# Fitting a nanobody to a DUF3081 protein

The site on this DUF3081 domain-containing protein from Hyphomicrobiales poses a problem of mixed chemistry. Aliphatic side chains on a helix and neighbouring strands lie among acidic and basic ones, so a binder must cover oily surface without burying charges unpaired.

Target sequence: MTKPISRPRNILDILAFLESLRETNIHFSLRSSRDDSISVDFTLVGCRVEVDFFEDHIEFSYFKGDEGVERDWKIMEQLLNDHWSDD

Starting nanobody, numbered sequentially along the chain rather than by an antibody scheme: QVQLVESGGGVVQAGGSLRLSCAASGSTSGILLMAWYRQAPGNVRRLVAAIIAKSGGSNYEDSVRGRFTISRDNAENTVSLQMNSLKPEDTAIYYCNVLQINKALGEAYQSWGQGTQVTVSS

Structure prediction before any mutation:
Amino acid sequence: MTKPISRPRNILDILAFLESLRETNIHFSLRSSRDDSISVDFTLVGCRVEVDFFEDHIEFSYFKGDEGVERDWKIMEQLLNDHWSDD
Amino acid sequence: QVQLVESGGGVVQAGGSLRLSCAASGSTSGILLMAWYRQAPGNVRRLVAAIIAKSGGSNYEDSVRGRFTISRDNAENTVSLQMNSLKPEDTAIYYCNVLQINKALGEAYQSWGQGTQVTVSS
Repeated sequence: MTKPISRPRNILDILAFLESLRETNIHFSLRSSRDDSISVDFTLVGCRVEVDFFEDHIEFSYFKGDEGVERDWKIMEQLLNDHWSDD
Repeated sequence: QVQLVESGGGVVQAGGSLRLSCAASGSTSGILLMAWYRQAPGNVRRLVAAIIAKSGGSNYEDSVRGRFTISRDNAENTVSLQMNSLKPEDTAIYYCNVLQINKALGEAYQSWGQGTQVTVSS
């Protein structure tokens, strides 16, 4: 059973976080929109996620703005499970 | 684009010490984080230590805490890893990594060195 990724504390944890995304085949991009932080953007099923790493903390946000229509309720179960498990 | 060159690897007996260095050249502005990773045969590459370029705050993998010290020379854009009390399980290829921003383009990216072999014999 794969353990959940530990919550990053600050930018010192960004490298381990990126490796976790790579290990699970989640494509991400890195951005810098502020002088003191790096944003990690990635897409989960139906959800775009942004995690912002600062020297002393992290912030994150997500959007459910997909354009697809889903009929497979297993997808809903996975989204709910991932949400609870990744907190 | 930054170029990273590691040096200082070699063969050492258990209990010994080595000092790894990584020189960054080229486009070195915007470096936020510098790090050392290692990869043992048959294993994935794992973070060993990281240092925040501006503040010098650092973090270590539990198995090396107290034995390894990461440091940065701001004037030379060099990150070093002092490795003391080496054990056979420290045998690996050690890689330098830099996380860097380009503020004009709003981009951030990682750069990797070629790796340097460290072999600790019993």

All structures and outcomes here were computed from models of the interface, and none was measured. The starting nanobody, which could not be placed reliably on the target, was the first baseline, meaning the best design so far.

## Candidate 1: N59→Y/A108→T

After N59→Y/A108→T, the predicted affinity for the target was lower. The mutations put an aromatic ring in CDR2 and a branched, polar side chain in CDR3. Neither design had a reliable pose, so contacts could not explain the loss.

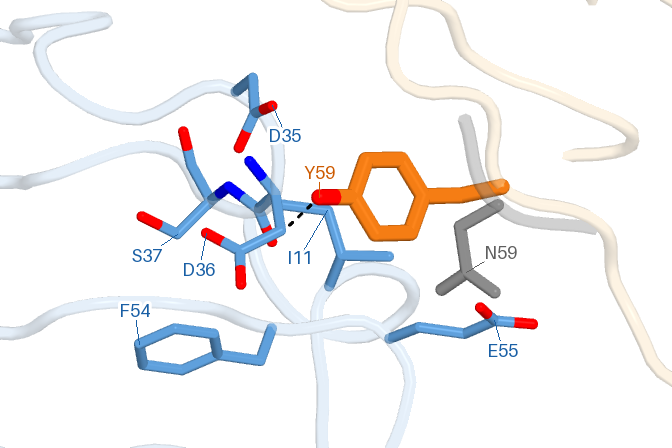
N59→Y near target I11, D36 and E55, with the old binder laid onto the new pose (old side chain gray, new orange, target blue). Dashes in these pictures mark polar contacts in a single prediction; the text counts only contacts that most of the models share.

## Candidate 2: I52→V

Relative to the baseline, I52→V probably bound about the same. Valine shortened this CDR2 side chain by a carbon while keeping its branching, and the pose remained uncertain.

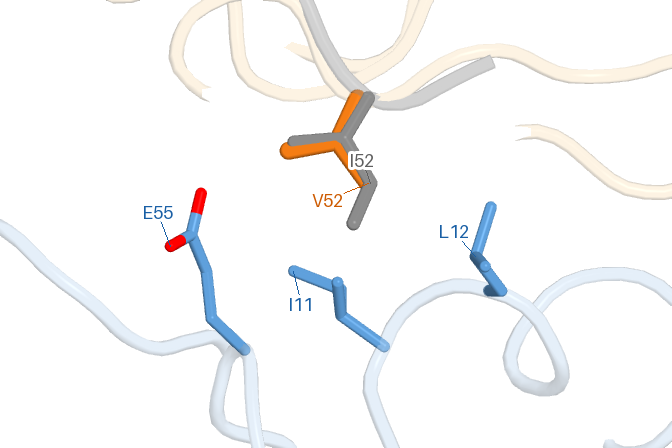
I52→V with target I11, L12 and E55.

## Candidate 3: I52→Y/L99→Y

With I52→Y/L99→Y introduced, the predicted affinity held roughly steady. Tyrosines in CDR2 and CDR3 offered broader surfaces and hydrogen-bonding hydroxyls, but no dependable interface emerged.

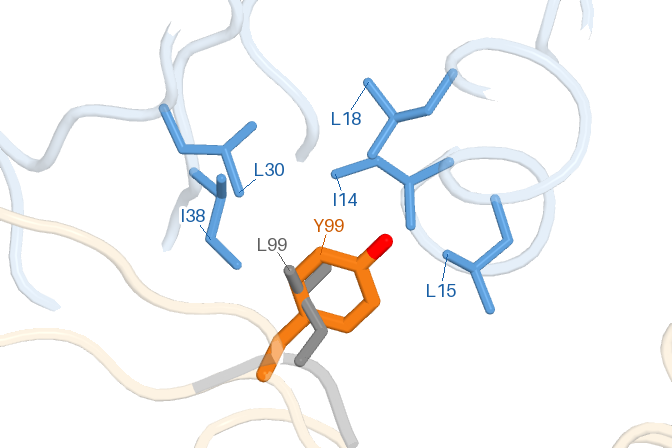
L99→Y with target I14, L15, L18, L30 and I38.

## Candidate 4: N59→I

N59→I made the modelled interaction neither stronger nor weaker than the baseline's. Exchanging a polar amide for a hydrocarbon in CDR2 still left the nanobody without a settled position.

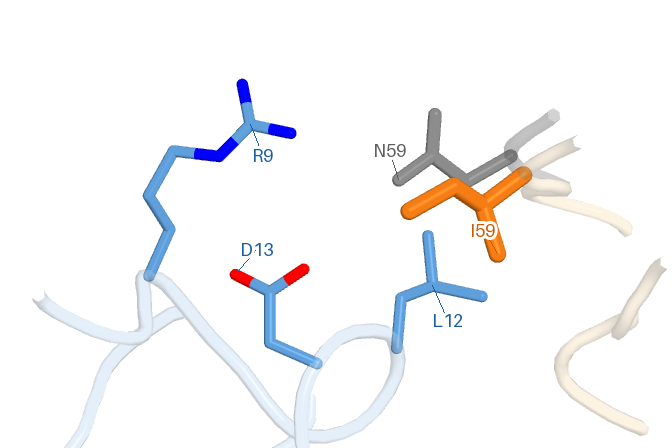
N59→I with target R9, L12 and D13.

## Candidate 5: S55→D/L99→I

On this prediction, S55→D/L99→I would make binding weaker. One mutation added negative charge to CDR2, and the other moved a branch point in CDR3. With no trustworthy pose, the cause remained unclear.

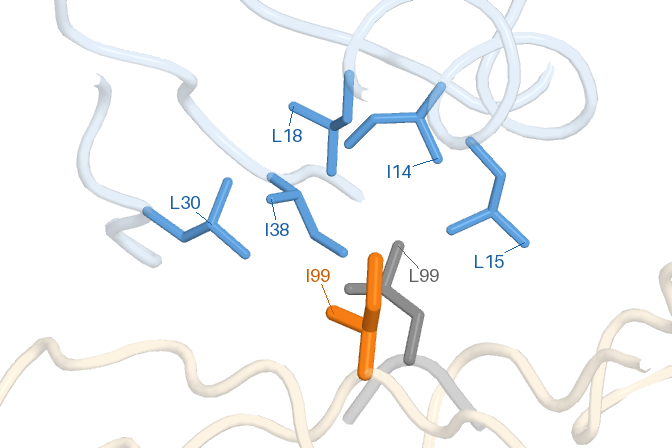
L99→I with target I14, L15, L18, L30 and I38.

## Candidate 6: I51→V

After I51→V, the computed affinity was essentially the same. This small trim in CDR2 did not resolve how the chains might meet.

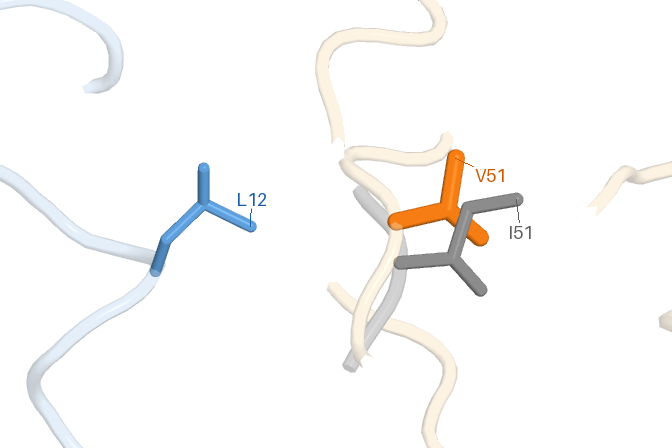
I51→V with target L12.

## Candidate 7: S58→A

Relative to the baseline, S58→A probably bound equally well. Removing the CDR2 hydroxyl left the placement in doubt, and the starting sequence remained the baseline.

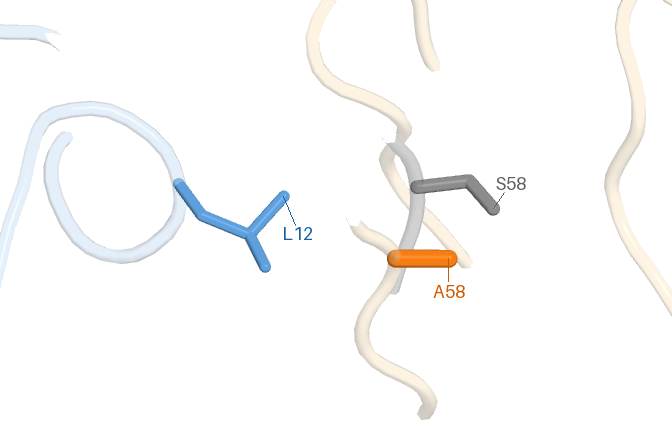
S58→A with target L12.

## Candidate 8: A50→W

With A50→W introduced, the predicted affinity rose, and the nanobody took up a credible pose. Where alanine had offered only a methyl group, the CDR2 tryptophan lay against target L12 and L15 and hydrogen-bonded to the backbone of L12.

An indole suits such a helical surface: its broad face covers leucines, while its NH can donate to a carbonyl. That combination plausibly anchored the complex. A50→W was carried forward into the baseline.

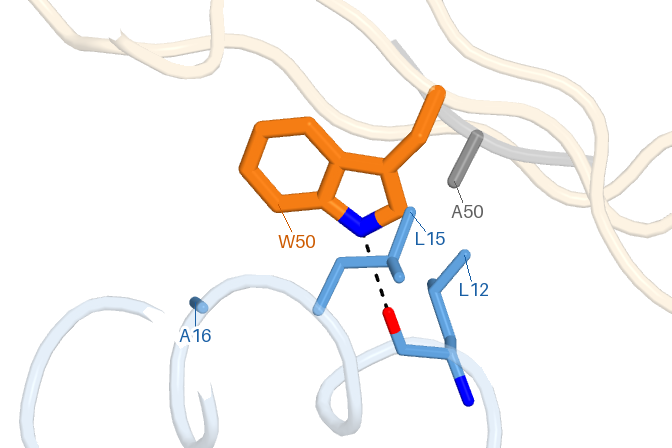
A50→W with target L12, L15 and A16.

## Candidate 9: A108→V

Relative to the new baseline, A108→V made the predicted interaction weaker. A108 in CDR3 had nestled against target L30, R31 and I38, and with valine the pose became unreliable. The likely reading was a snug space with room for a methyl but not a branch. Threonine, similar in shape, had also been part of a losing candidate, although with a second mutation. Alanine stayed.

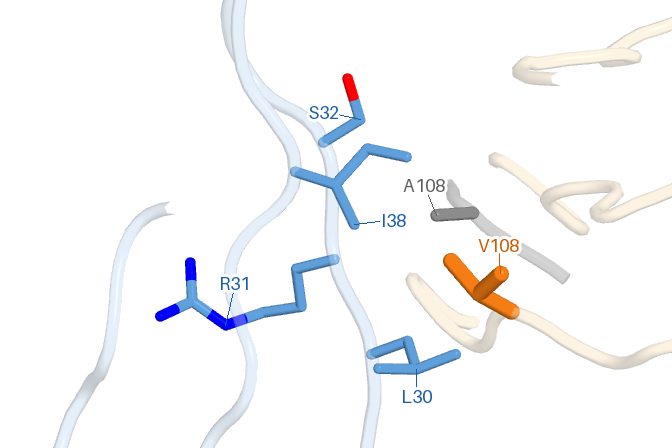
A108→V with target L30, R31, S32 and I38.

## Candidate 10: L33→F/I101→Y

On this prediction, L33→F/I101→Y would weaken binding. L33 in CDR1 had grazed target I11, I14 and L15, while I101 in CDR3 had rested against target S32 and I38. With both aromatic, the model no longer placed the nanobody convincingly. Crowding was a reasonable suspicion, but either ring could have caused it, and neither was kept.

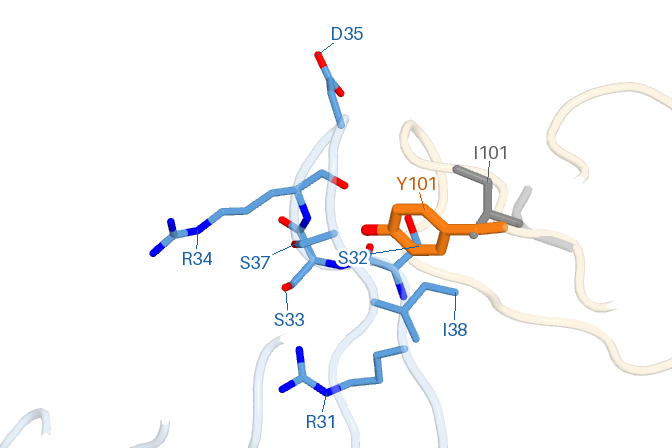
I101→Y near target S32, D35 and I38, with the variant laid onto the earlier design's pose.

## Candidate 11: K103→R

After K103→R, the predicted affinity was about the same. The CDR3 lysine had lain against target D35 and formed a salt bridge with it, and arginine did likewise. Either positive group apparently served, and the baseline kept lysine.

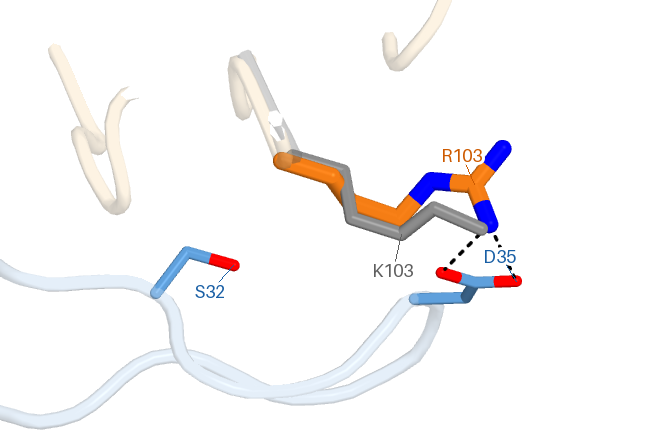
K103→R with target S32 and D35.

## Candidate 12: L32→I

Relative to the baseline, L32→I was predicted to bind far better. Leucine at this CDR1 position had contacted target I38. Isoleucine kept that contact and also reached target I11, spanning strand and helix.

The two residues are isomers, so the gain probably came from shape: branching nearer the backbone seemed to fit the space between the target's isoleucines more closely. L32→I joined A50→W in the baseline.

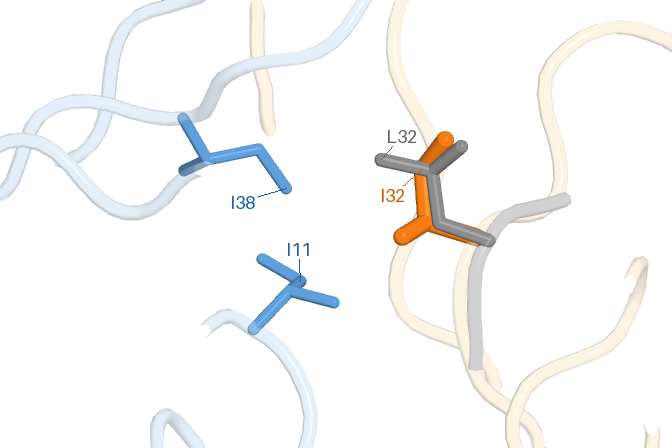
L32→I with target I11 and I38.

## Candidate 13: K54→G/E107→S

With K54→G/E107→S introduced, the computed affinity fell sharply. K54 in CDR2 had made marginal contact with target E55, and glycine had no persistent partner. In CDR3, serine brushed target R31 and S32 much as glutamate had. Binder N59 gained contact with target L12.

Such light contacts did not readily explain so large a loss. Each mutation removed a charge near an opposite one on the target, and glycine may have loosened its loop, but these effects could not be separated. Both mutations were dropped.

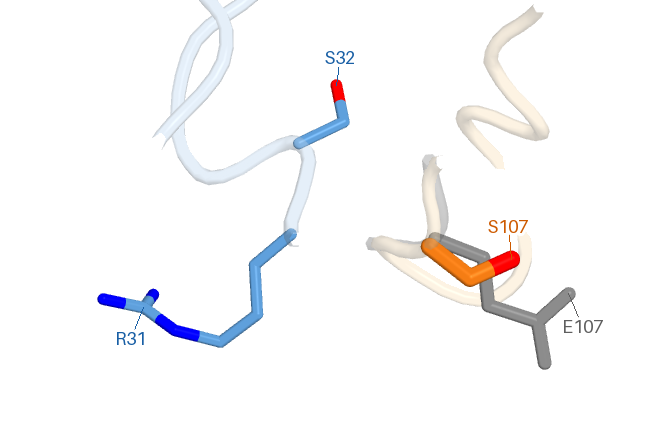
E107→S with target R31 and S32.

## Candidate 14: K103→R

Relative to the baseline that now included I32, K103→R made the predicted interaction neither stronger nor weaker. Here lysine only skimmed target S32, and arginine only skimmed target D35. A hydrogen bond appeared between framework Y37 and target E19, without a net benefit. Lysine was again retained.

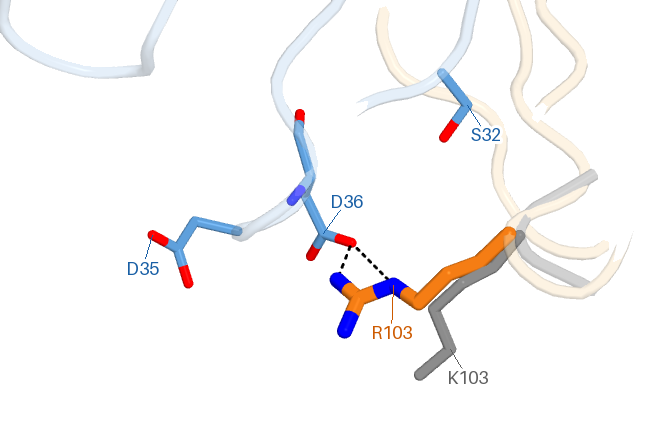
K103→R with target S32, D35 and D36.

## Candidate 15: S58→Y/I101→A

On this prediction, S58→Y/I101→A would make binding stronger. Tyrosine in CDR2 was as peripheral to target L12 as serine had been, while alanine in CDR3 kept only a light touch on target S32 and I38, where isoleucine had packed. Binder I32 and L99 lost their packing against target I38, and framework Y37 settled against target E19 with a hydrogen bond.

The nanobody may have shifted from the strand toward the helix. Neither mutation could be credited alone, and the Y37 hydrogen bond had already appeared once without a gain. Both mutations entered the baseline.

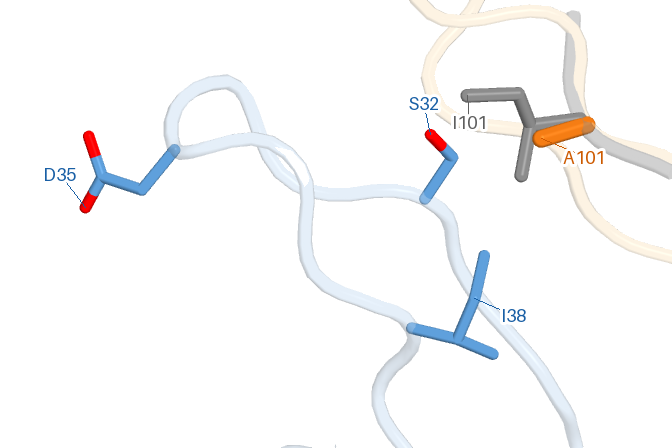
I101→A with target S32, D35 and I38.

## Candidate 16: L33→N/Y58→F

After L33→N/Y58→F, the predicted affinity was far lower. Asparagine in CDR1 still met target L15, as leucine had, and phenylalanine in CDR2 stayed at the fringe of target L12. Binder Y37 lost its packing and hydrogen bond with target E19. New contacts did not compensate: binder I32 with target I38, W50 with target A16, and a hydrogen bond from the L47 backbone to target E19.

Pressing a polar amide against leucine probably carried a desolvation cost, though the missing tyrosine hydroxyl could also have mattered. The baseline stood.

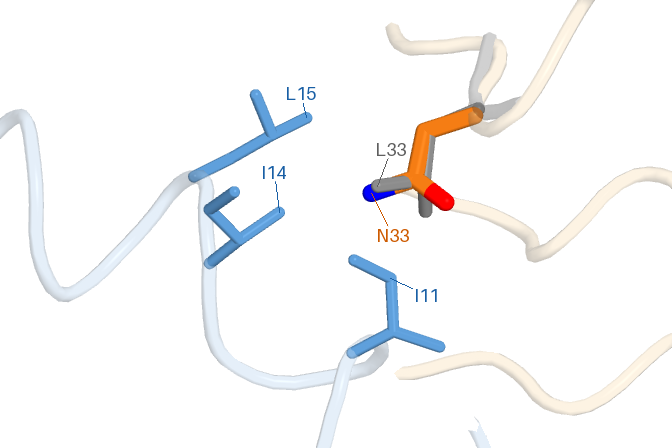
L33→N with target I11, I14 and L15.

## What this target wants

The best design was candidate 15, carrying L32→I/A50→W/S58→Y/I101→A. It was predicted to bind far better than the start, with moderate confidence in its interface.

Final sequence: QVQLVESGGGVVQAGGSLRLSCAASGSTSGIILMAWYRQAPGNVRRLVAWIIAKSGGYNYEDSVRGRFTISRDNAENTVSLQMNSLKPEDTAIYYCNVLQANKALGEAYQSWGQGTQVTVSS

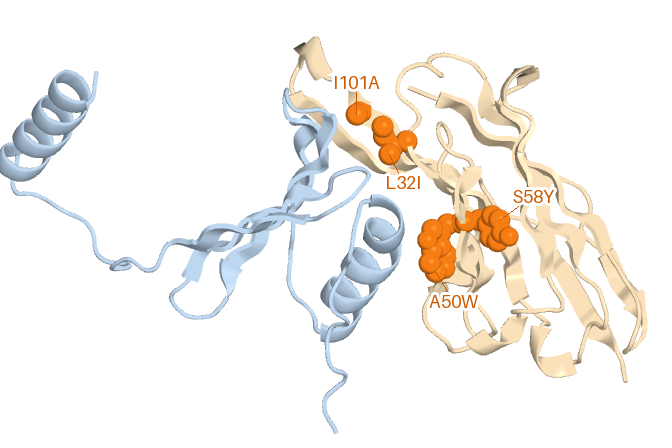
The final complex, with the target pale blue, the binder pale orange and side chains that differ from the start as orange spheres.

The predictions favored a closely fitted hydrophobic cover for the target helix. The clearest preferences were tryptophan at binder position 50, over target L12 and L15, and isoleucine at 32, against target I11. Aliphatic side chains completed the patch: binder L33 met target L15, L47 met L15 and A16, I52 met I11 and L12, and L99 met I14. On the strand side, the small binder A108 fitted against target L30, R31 and I38, and G106 made a backbone-to-backbone hydrogen bond with target S32.

Around this core, the model paired binder R46, K54 and K103 with target E23, E55 and D36, respectively, in salt bridges. Binder Y37 hydrogen-bonded to target E19, and Q110 to target R22. Most of these pairings were never tested singly, though arginine served as well as lysine at 103.

The predictions argued most directly against a branched side chain at binder position 108. More tentatively, because the evidence came from paired mutations, they favored Y58 together with A101, and disfavored aromatic bulk at 33 and 101, a polar residue at 33, and stripping the charges from 54 and 107.